Mutations at the Interface of a Three-Helix Minibinder and a DUF336-Domain Protein

The target is a DUF336-domain-containing protein from Dikarya, and the binder is a minibinder of 94 residues.

Target sequence: MATRSVPNLSSEAAAVAANAAQEKAKSMGIDFNIAIVDASLYLLHFVRMPNAKLTSIDISINKAFTAAGHRVPTATYSTGTKNFLPGGPGYGIHNSNGGRFTLIGGGVPVQIDGQVVGAIGVSTGTPAQDVEVAQAGVDAINAWIKRREGSKL

Starting binder sequence: HSDLSPEELRRLAERANALAIWLIRHMGERGVRNFLDQLGFDLEEVREIIRVMREWIREARNSGDDSEENREMIRVMERVLEILEEYYEELRNQ

A model of the two together, with the target as the first chain:
């Protein structure tokens, strides 16, 4: 085959994730930038909650870009392995992709049926807080899928 | 020539194992393997990751917690450990 199909996260699923991420953010009392991309790395959905840090708009989008593109949570790059510290062979990966490759936790892939179909990127809080909000979005997509599968009887 | 202190190495192992647990639950065994390949941990780092995972499994088994949640966590950690041990052997044989 000269071509192949790639599953991409839908705009409807992205909206489900964005709503759940916002609800989690409200419970924490913090406003975030919330970005959702598909597997082709195109932005599907973006929400700036009113008090989110403006300089984190691009950061949230870049976290989603990185997590979808490399198919791992961006927290991966904060493990402390020497390969990604100065002097290591992976140091400088943050300069790739025009500087969009982001090493800060808060980007989380969305996987459906064994494939990464997109990702959620969240920014304004600490990396751990950003991940909590992103994870709420991922969990909501998975719950939404299971409800629809259960109703197909 | 890993120059990580014992404390740094332990923290690396704790973070790597926490991520691996998340990965196997949400992205399966392929997710864990992709993570290991991308980070390129050396033998010393993988050895510590394995040691810490074995500690976490022992602690969970000895906790007195008989809940299904704890039993499932142990099963998840054991699956991660198997992948880590395979990865370690691959590195040793290079």
């Amino acid at each position: 085959m000269a071509t192949r199909s790639v599953p991409n996260l839908s705009s409807e699923a992205a909206a489900v994730a964005a709503n759940a991420a916002q609800e989690k953010a409200k419970s924490m009392g913090i406003d975030f930038n919330i970005a959702i991309v598909d597997a082709s790395l195109y932005l599907l959905h973006f929400v700036r909650m009113p008090n989110a840090k403006l300089t984190s708009i691009d950061i949230s989008i870049n976290k989603a870009f990185t997590a979808a593109g490399h198919r791992v949570p961006t927290a991966t790059y904060s493990t402390g392995t020497k390969n990604f510290l100065p002097g290591g062979p992976g140091y400088g990966i943050h300069n790739s992709n025009g500087g969009r490759f982001t090493l800060i936790g808060g980007g989380v892939p969305v996987q459906i049926d064994g494939q990464v179909v997109g990702a959620i990127g969240v920014s304004t809080g600490t990396p751990a807080q950003d991940v909590e909000v992103a994870q709420a979005g991922v969990d909501a997509i998975n719950a939404w899928i299971k409800r629809r599968e259960g109703s197909k009887l | 020539h890993s120059d990580l202190s014992p404390e740094e190495l332990r923290r690396l192992a704790e973070r790597a194992n926490a991520l691996a647990i998340w990965l196997i639950r949400h992205m399966g065994e392929r997710g864990v393997r992709n993570f290991l390949d991308q980070l390129g941990f050396d033998l010393e780092e993988v050895r510590e990751i394995i040691r810490v995972m074995r500690e976490w499994i022992r602690e969970a088994r000895n906790s007195g917690d008989d809940s299904e949640e704890n039993r499932e966590m142990i099963r998840v950690m054991e699956r991660v450990l198997e992948i880590l041990e395979e990865y370690y052997e691959e590195l040793r044989n290079q």

Structures and outcomes alike are computed, not measured: each reported effect rests on how a structure prediction model scores the interface.

The first mutant carries two mutations, A16K in the binder's helix 1 and F41N in the loop after helix 2. Its engagement with the target likely fades, so the starting design remains the current lead. In that lead, A16 only just reaches the target's T79, while F41 rests against the target's T81. The mutant gives no reliably modelled pose, so its new contacts cannot be read. Asparagine is polar where phenylalanine is greasy, which may cost contact with T81, but the pair does not show which mutation does the harm.

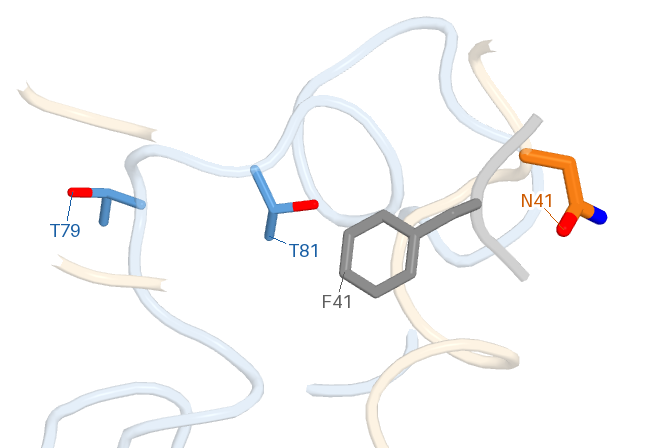
F41N in the binder, with the old side chain in gray, the new one in orange, and the target's T79 and T81 in blue. Each close-up shows one of several predicted models, with close polar atoms joined by dashes; the text goes by what most predictions agree on, which may be fewer bonds.

The next mutant combines M27H, near the end of helix 1, with R30N, at the start of helix 2. Against the current lead, it is predicted to bind much weaker, and the lead stands. M27 lies against the target's P109 and Q111, and its backbone hydrogen-bonds to Q111. The R30 side chain hydrogen-bonds to the backbone of the target's G114. The model settles on no dependable pose for the mutant. Histidine is more polar than methionine and may suit P109 less well, though the loss of arginine could matter as much.

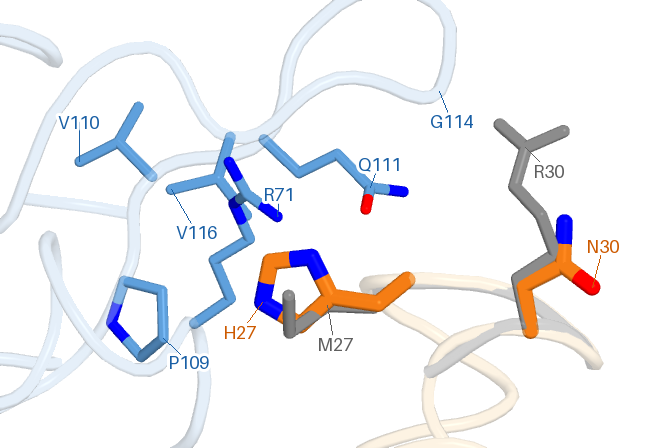
M27H and R30N, with the mutant laid onto the earlier design's pose, near the target's P109, Q111 and G114.

E45D is a single mutation in helix 3. Its predicted effect is strongly unfavorable for binding, and it is not carried forward. In the current lead, the E45 side chain hydrogen-bonds to the target's T81 and to the backbone of the target's K82, and also rests against T81. Aspartate keeps the negative charge but is one carbon shorter, so it probably reaches these partners less well. The mutant's own pose is too uncertain to confirm this.

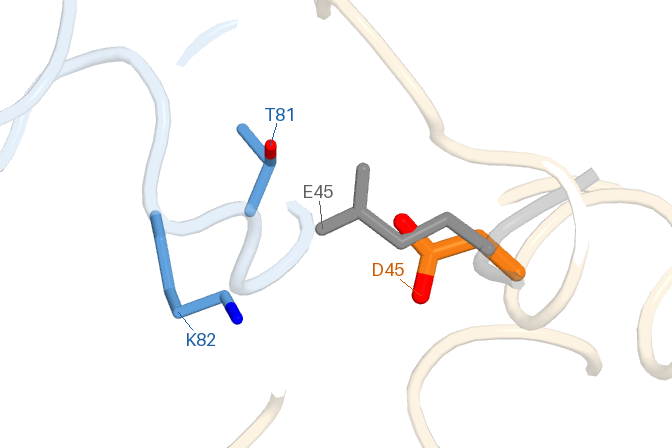
E45D in the binder, beside the target's T81 and K82.

Another mutant pairs L19H, in the middle of helix 1, with E45A in helix 3. Its engagement with the target likely fades badly, and the current lead is unchanged. L19 sits against the target's A75 and T76, a mostly nonpolar patch. E45 makes the hydrogen bonds to T81 and K82 already described, which alanine's side chain cannot make. That loss is a plausible reason for the drop, but histidine at position 19 may contribute too, and no trustworthy pose is available to separate them.

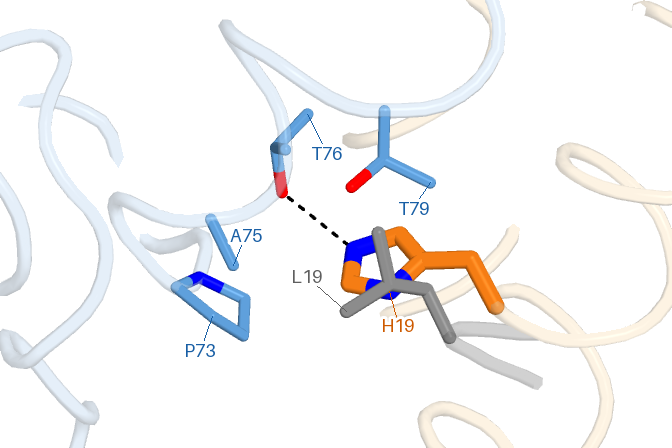
L19H in the binder, near the target's P73, A75, T76 and T79.

D3G changes a residue in the loop ahead of helix 1. The mutant and the current lead are predicted to bind about the same, and the lead is kept. Neither D3 nor G3 has a lasting contact with the target, which fits the flat result. Two contacts elsewhere do disappear from the model: a hydrogen bond from R15 to the backbone of the target's T79, and the contact of Q38 with the target's V72. Neither loss comes with a clear change in predicted binding.

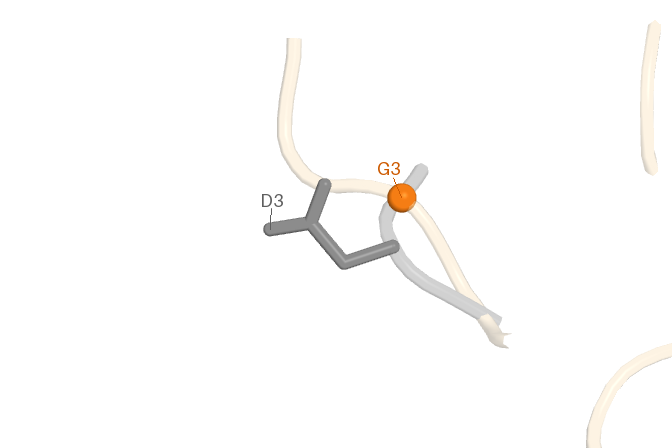
D3G in the binder, with no target residue close enough to be drawn.

F35W replaces one aromatic residue with another in helix 2. The predicted effect is heavily unfavorable for binding, so F35 stays. In the current lead, F35 lies against the target's T76 and T79. Tryptophan is also aromatic but larger, and the space beside these threonines may not accommodate it. With no firm pose for the mutant, that remains an inference.

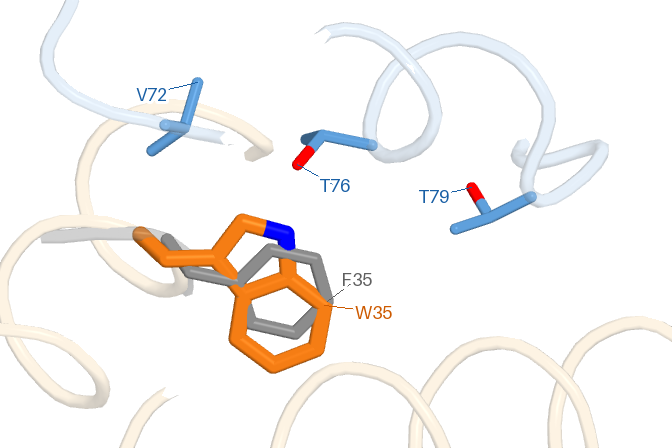
F35W, with the mutant laid onto the earlier design's pose, near the target's V72, T76 and T79.

H26Y lies toward the end of helix 1. The mutant's engagement with the target likely intensifies, and it becomes the current lead. H26 merely skirts the target's Q111, Q135 and D139. Y26 hydrogen-bonds to Q135 and D139 and rests against Q135 and V138. Tyrosine offers both an aromatic ring and a polar hydroxyl, which probably suits this mixed patch of the target. The hydrogen bond from R15 to the backbone of T79 is absent, but the overall prediction still improves.

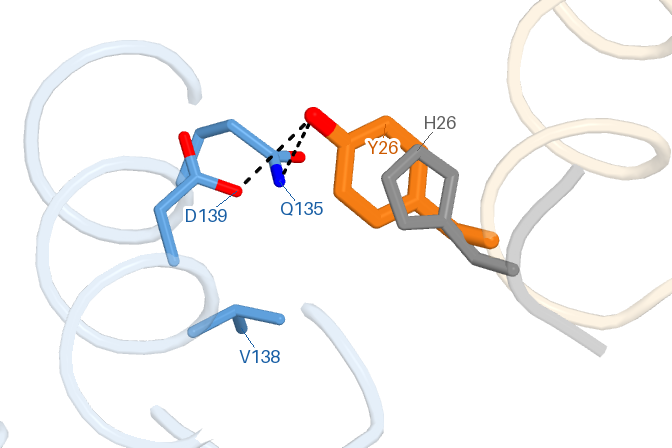
H26Y in the binder, near the target's Q135, V138 and D139.

The next mutant joins L39A, in helix 2, to E45D, in helix 3. Against the current lead, it is predicted to bind far weaker, and it is set aside. L39 touches the target's T76, T81 and F84, and its backbone hydrogen-bonds to the target's N83. E45 holds T81 and the backbone of K82. The mutant has no dependable pose. E45D alone already gives a large predicted loss in an earlier background, so this result says little about L39A.

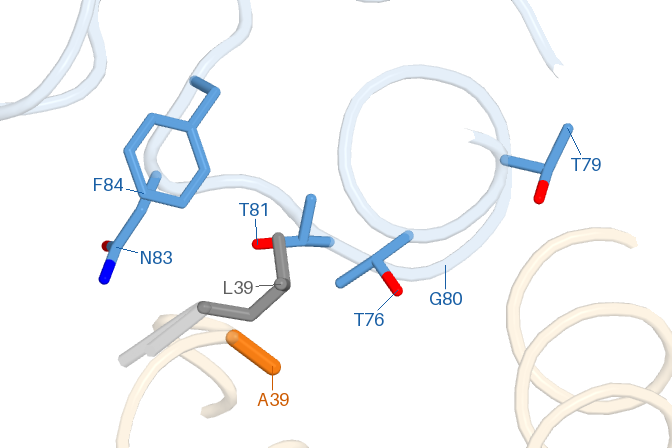
L39A in the binder, near the target's T76, T81, N83 and F84.

N34R introduces a positive charge in helix 2. Its predicted effect is favorable for binding, and this mutant is the new current lead. N34 comes only loosely near the target's H70, R71 and V72. The R34 side chain hydrogen-bonds to the backbone of R71 and rests against R71 and V72. Arginine's longer side chain likely gives it this reach, although it also brings two like charges close together. Contacts from R15 to the backbone of S78 and from L39 to T81 are lost.

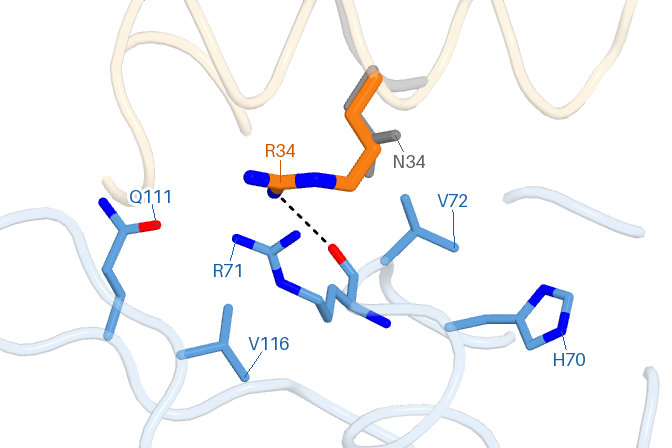
N34R in the binder, near the target's H70, R71, V72 and Q111.

Q38A shortens a polar side chain in helix 2. The mutant's engagement with the target likely fades, and Q38 is retained. In the current lead, Q38 hydrogen-bonds to the target's H70, through both its side chain and its backbone, and to Y77, while also touching V72. A38 comes only marginally near Y77 and F84. Alanine has no polar side-chain group to replace those hydrogen bonds, the likely reason for the loss. R30 regains its bond to the backbone of G114, but the prediction is still worse.

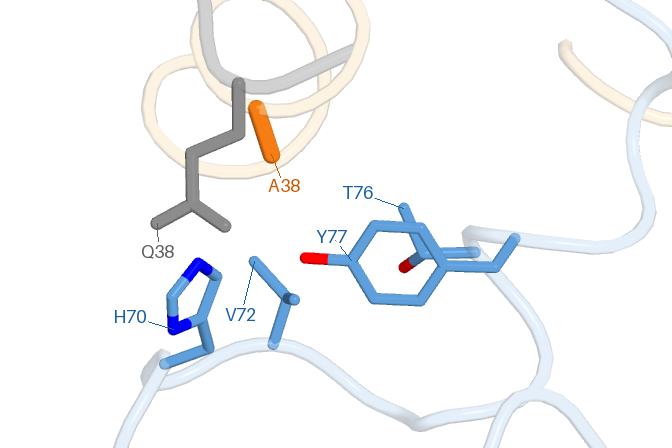
Q38A in the binder, near the target's H70, V72, T76 and Y77.

The next mutant carries Y26K in helix 1 and L39I in helix 2. Against the current lead, it is predicted to bind much weaker, and neither mutation is kept. K26 forms a salt bridge with the target's D139 and touches Q135, but the hydrogen bond to Q135 and the contact with V138 are gone. I39 keeps L39's contacts with T76, Y77 and F84 and its backbone bond to N83, and adds T81. Losing the aromatic ring at position 26 may therefore matter more, though the pair leaves this unproven.

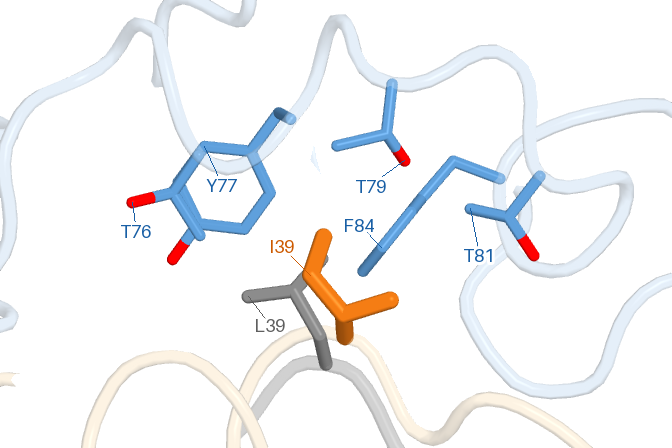
L39I in the binder, near the target's T76, Y77, T81 and F84.

F41Y adds a hydroxyl to the phenylalanine in the loop after helix 2. Its predicted effect is unfavorable for binding, so F41 remains. F41 rests against the target's T79 and T81. Y41 gains a hydrogen bond to T79 and stays against T81. The contacts at this position do not plainly explain the loss. Nearby, L19 loses A75 and L39 loses Y77, while L39 gains T81.

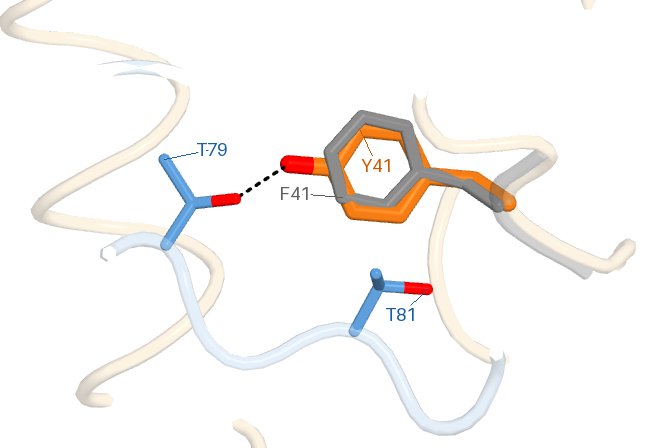
F41Y in the binder, near the target's T79 and T81.

Another mutant combines D3G, in the first loop, with L39A, in helix 2. Its engagement with the target likely intensifies, and it becomes the current lead. Position 3 stays at the margin, near the target's K82. A39 gives up L39's contacts with T76, Y77 and F84 but keeps the backbone hydrogen bond to N83. R34 gains a hydrogen bond to Q111. Losing so much side-chain contact does not obviously explain a gain. D3G alone is neutral in an earlier background, which points toward L39A without proving its role.

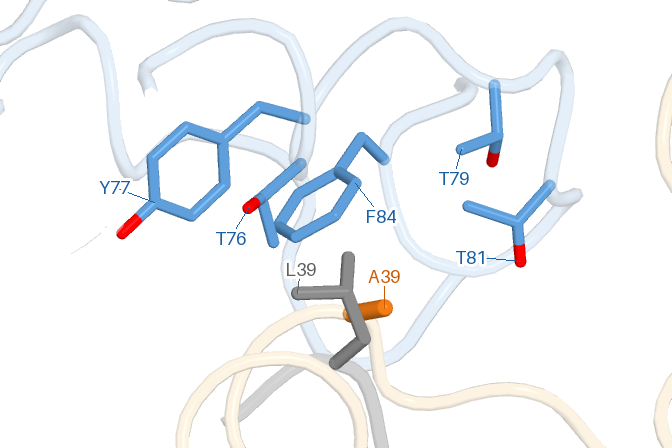
L39A in the binder, near the target's T76, Y77, T81 and F84.

The next mutant pairs L4I, in the first loop, with G28P, in the loop between helices 1 and 2. Against the current lead, it is predicted to bind far weaker, and it is not adopted. L4 rests against the target's K82, and G28 passes near Q111. No reliable pose emerges. Leucine and isoleucine are alike in size and polarity, whereas proline is much more rigid than glycine, so G28P is the likelier culprit, but the two are never separated.

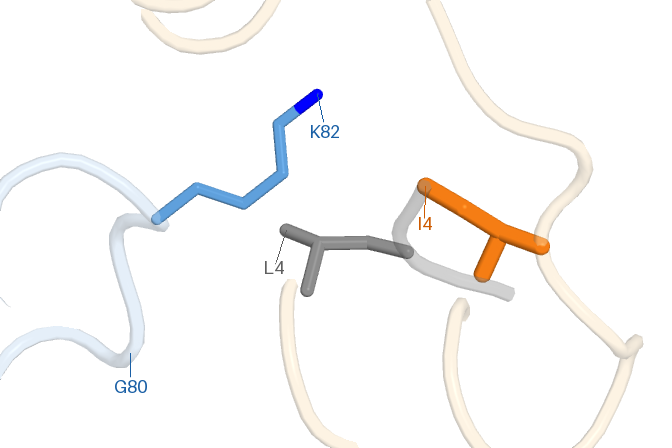
L4I, with the mutant laid onto the earlier design's pose, near the target's G80 and K82.

R30S, in helix 2, comes together with F41S, in the following loop. The predicted effect is strongly unfavorable for binding, and the current lead holds. S30 loses R30's hydrogen bond to the backbone of G114 and only grazes Q111. S41 hydrogen-bonds to the backbone of G80 but no longer rests against T79 and T81. R15 also loses its contacts with T79. Serine is smaller than either original residue, which probably explains part of the lost contact.

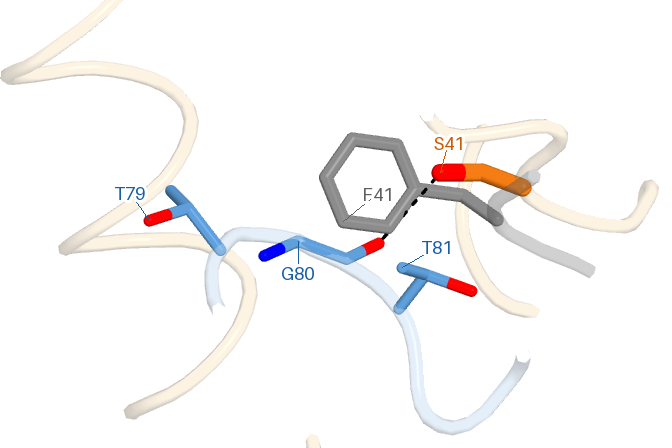
F41S in the binder, near the target's T79, G80 and T81.

Two helix 2 mutations, F35L and Q38D, are made together. The mutant's engagement with the target likely fades sharply, and both original residues stay. F35 rests against T76, while Q38 bonds to H70 and Y77 and touches V72. Aspartate is shorter than glutamine and negatively charged, so it may not replace those contacts. Leucine also removes an aromatic ring, and without a settled pose the two effects cannot be divided.

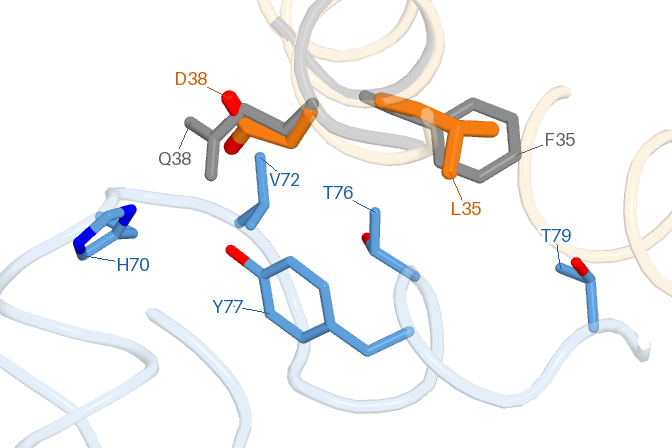
Q38D and F35L, with the mutant laid onto the earlier design's pose, near the target's H70, V72, T76 and Y77.

L23N, in helix 1, is joined by A39G, in helix 2. Against the current lead, the mutant is predicted to bind far weaker. L23 rests against the target's P73, and A39's backbone hydrogen-bonds to N83; neither replacement keeps a lasting contact. The whole binder also takes a different pose. Polar asparagine is a poorer match for proline than leucine is, but the shift in pose prevents a clean division of blame.

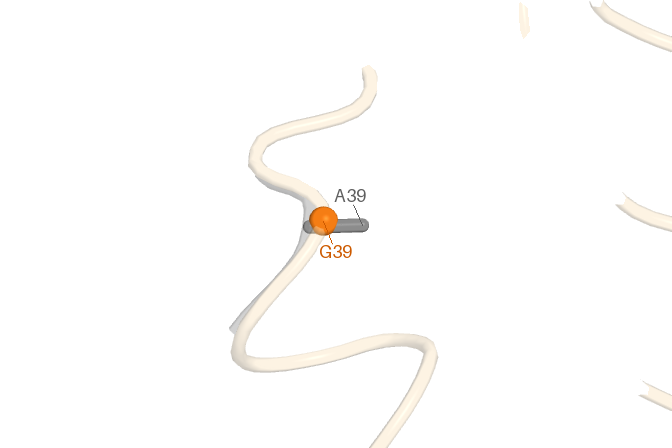
A39G, with the old binder laid onto the new pose and no target residue close enough to be drawn.

That is the last mutant. The overall best design is the D3G and L39A mutant, which also carries H26Y and N34R, and it is predicted to bind far tighter than the starting design.

Final binder sequence: HSGLSPEELRRLAERANALAIWLIRYMGERGVRRFLDQAGFDLEEVREIIRVMREWIREARNSGDDSEENREMIRVMERVLEILEEYYEELRNQ

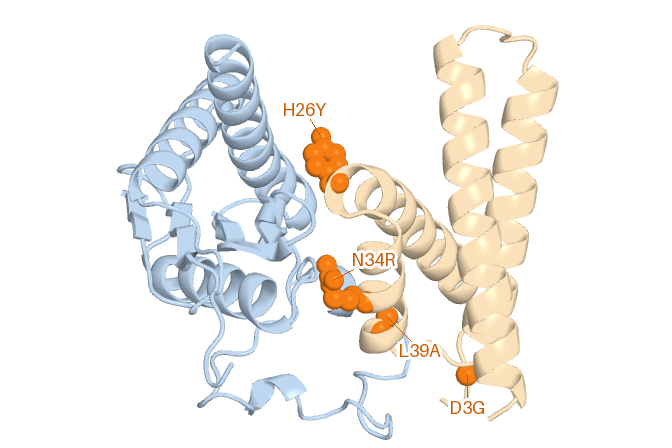
The whole final complex, with the target in pale blue, the binder in pale orange, and the side chains that differ from the start as orange spheres.

For this target, the predictions favor a binder whose first two helices carry most of the interface, supported by the loop after helix 2 and one acidic residue in helix 3. In helix 1, L19 and L23 supply greasy contact near the target's P73 and A75, and M27 does so at P109 and Q111. Polar replacements at all three appear only in losing pairs, so the case for greasy side chains is suggestive. Position 26 favors tyrosine over histidine; lysine fares badly there, but only alongside L39I. L12, R15, W22 and D42 also make contacts, but no mutant tests them.

In helix 2, position 34 favors a long arginine over asparagine. Position 35 favors phenylalanine over the larger tryptophan, and position 38 needs glutamine's hydrogen bonds more than alanine's small size. R30 looks useful, since both mutants that replace it lose heavily, though always with a second mutation. Position 39 can apparently be as small as alanine, while glycine appears only in a losing pair.

F41 is preferred to tyrosine, and its asparagine and serine replacements also lose, though in pairs. E45 is the clearest warning: even the one-carbon cut to aspartate is predicted to cost a great deal. The predictions therefore advise against shortening E45, enlarging F35 or removing Q38's polar group, and they urge caution with proline at position 28. Position 3 matters little by itself.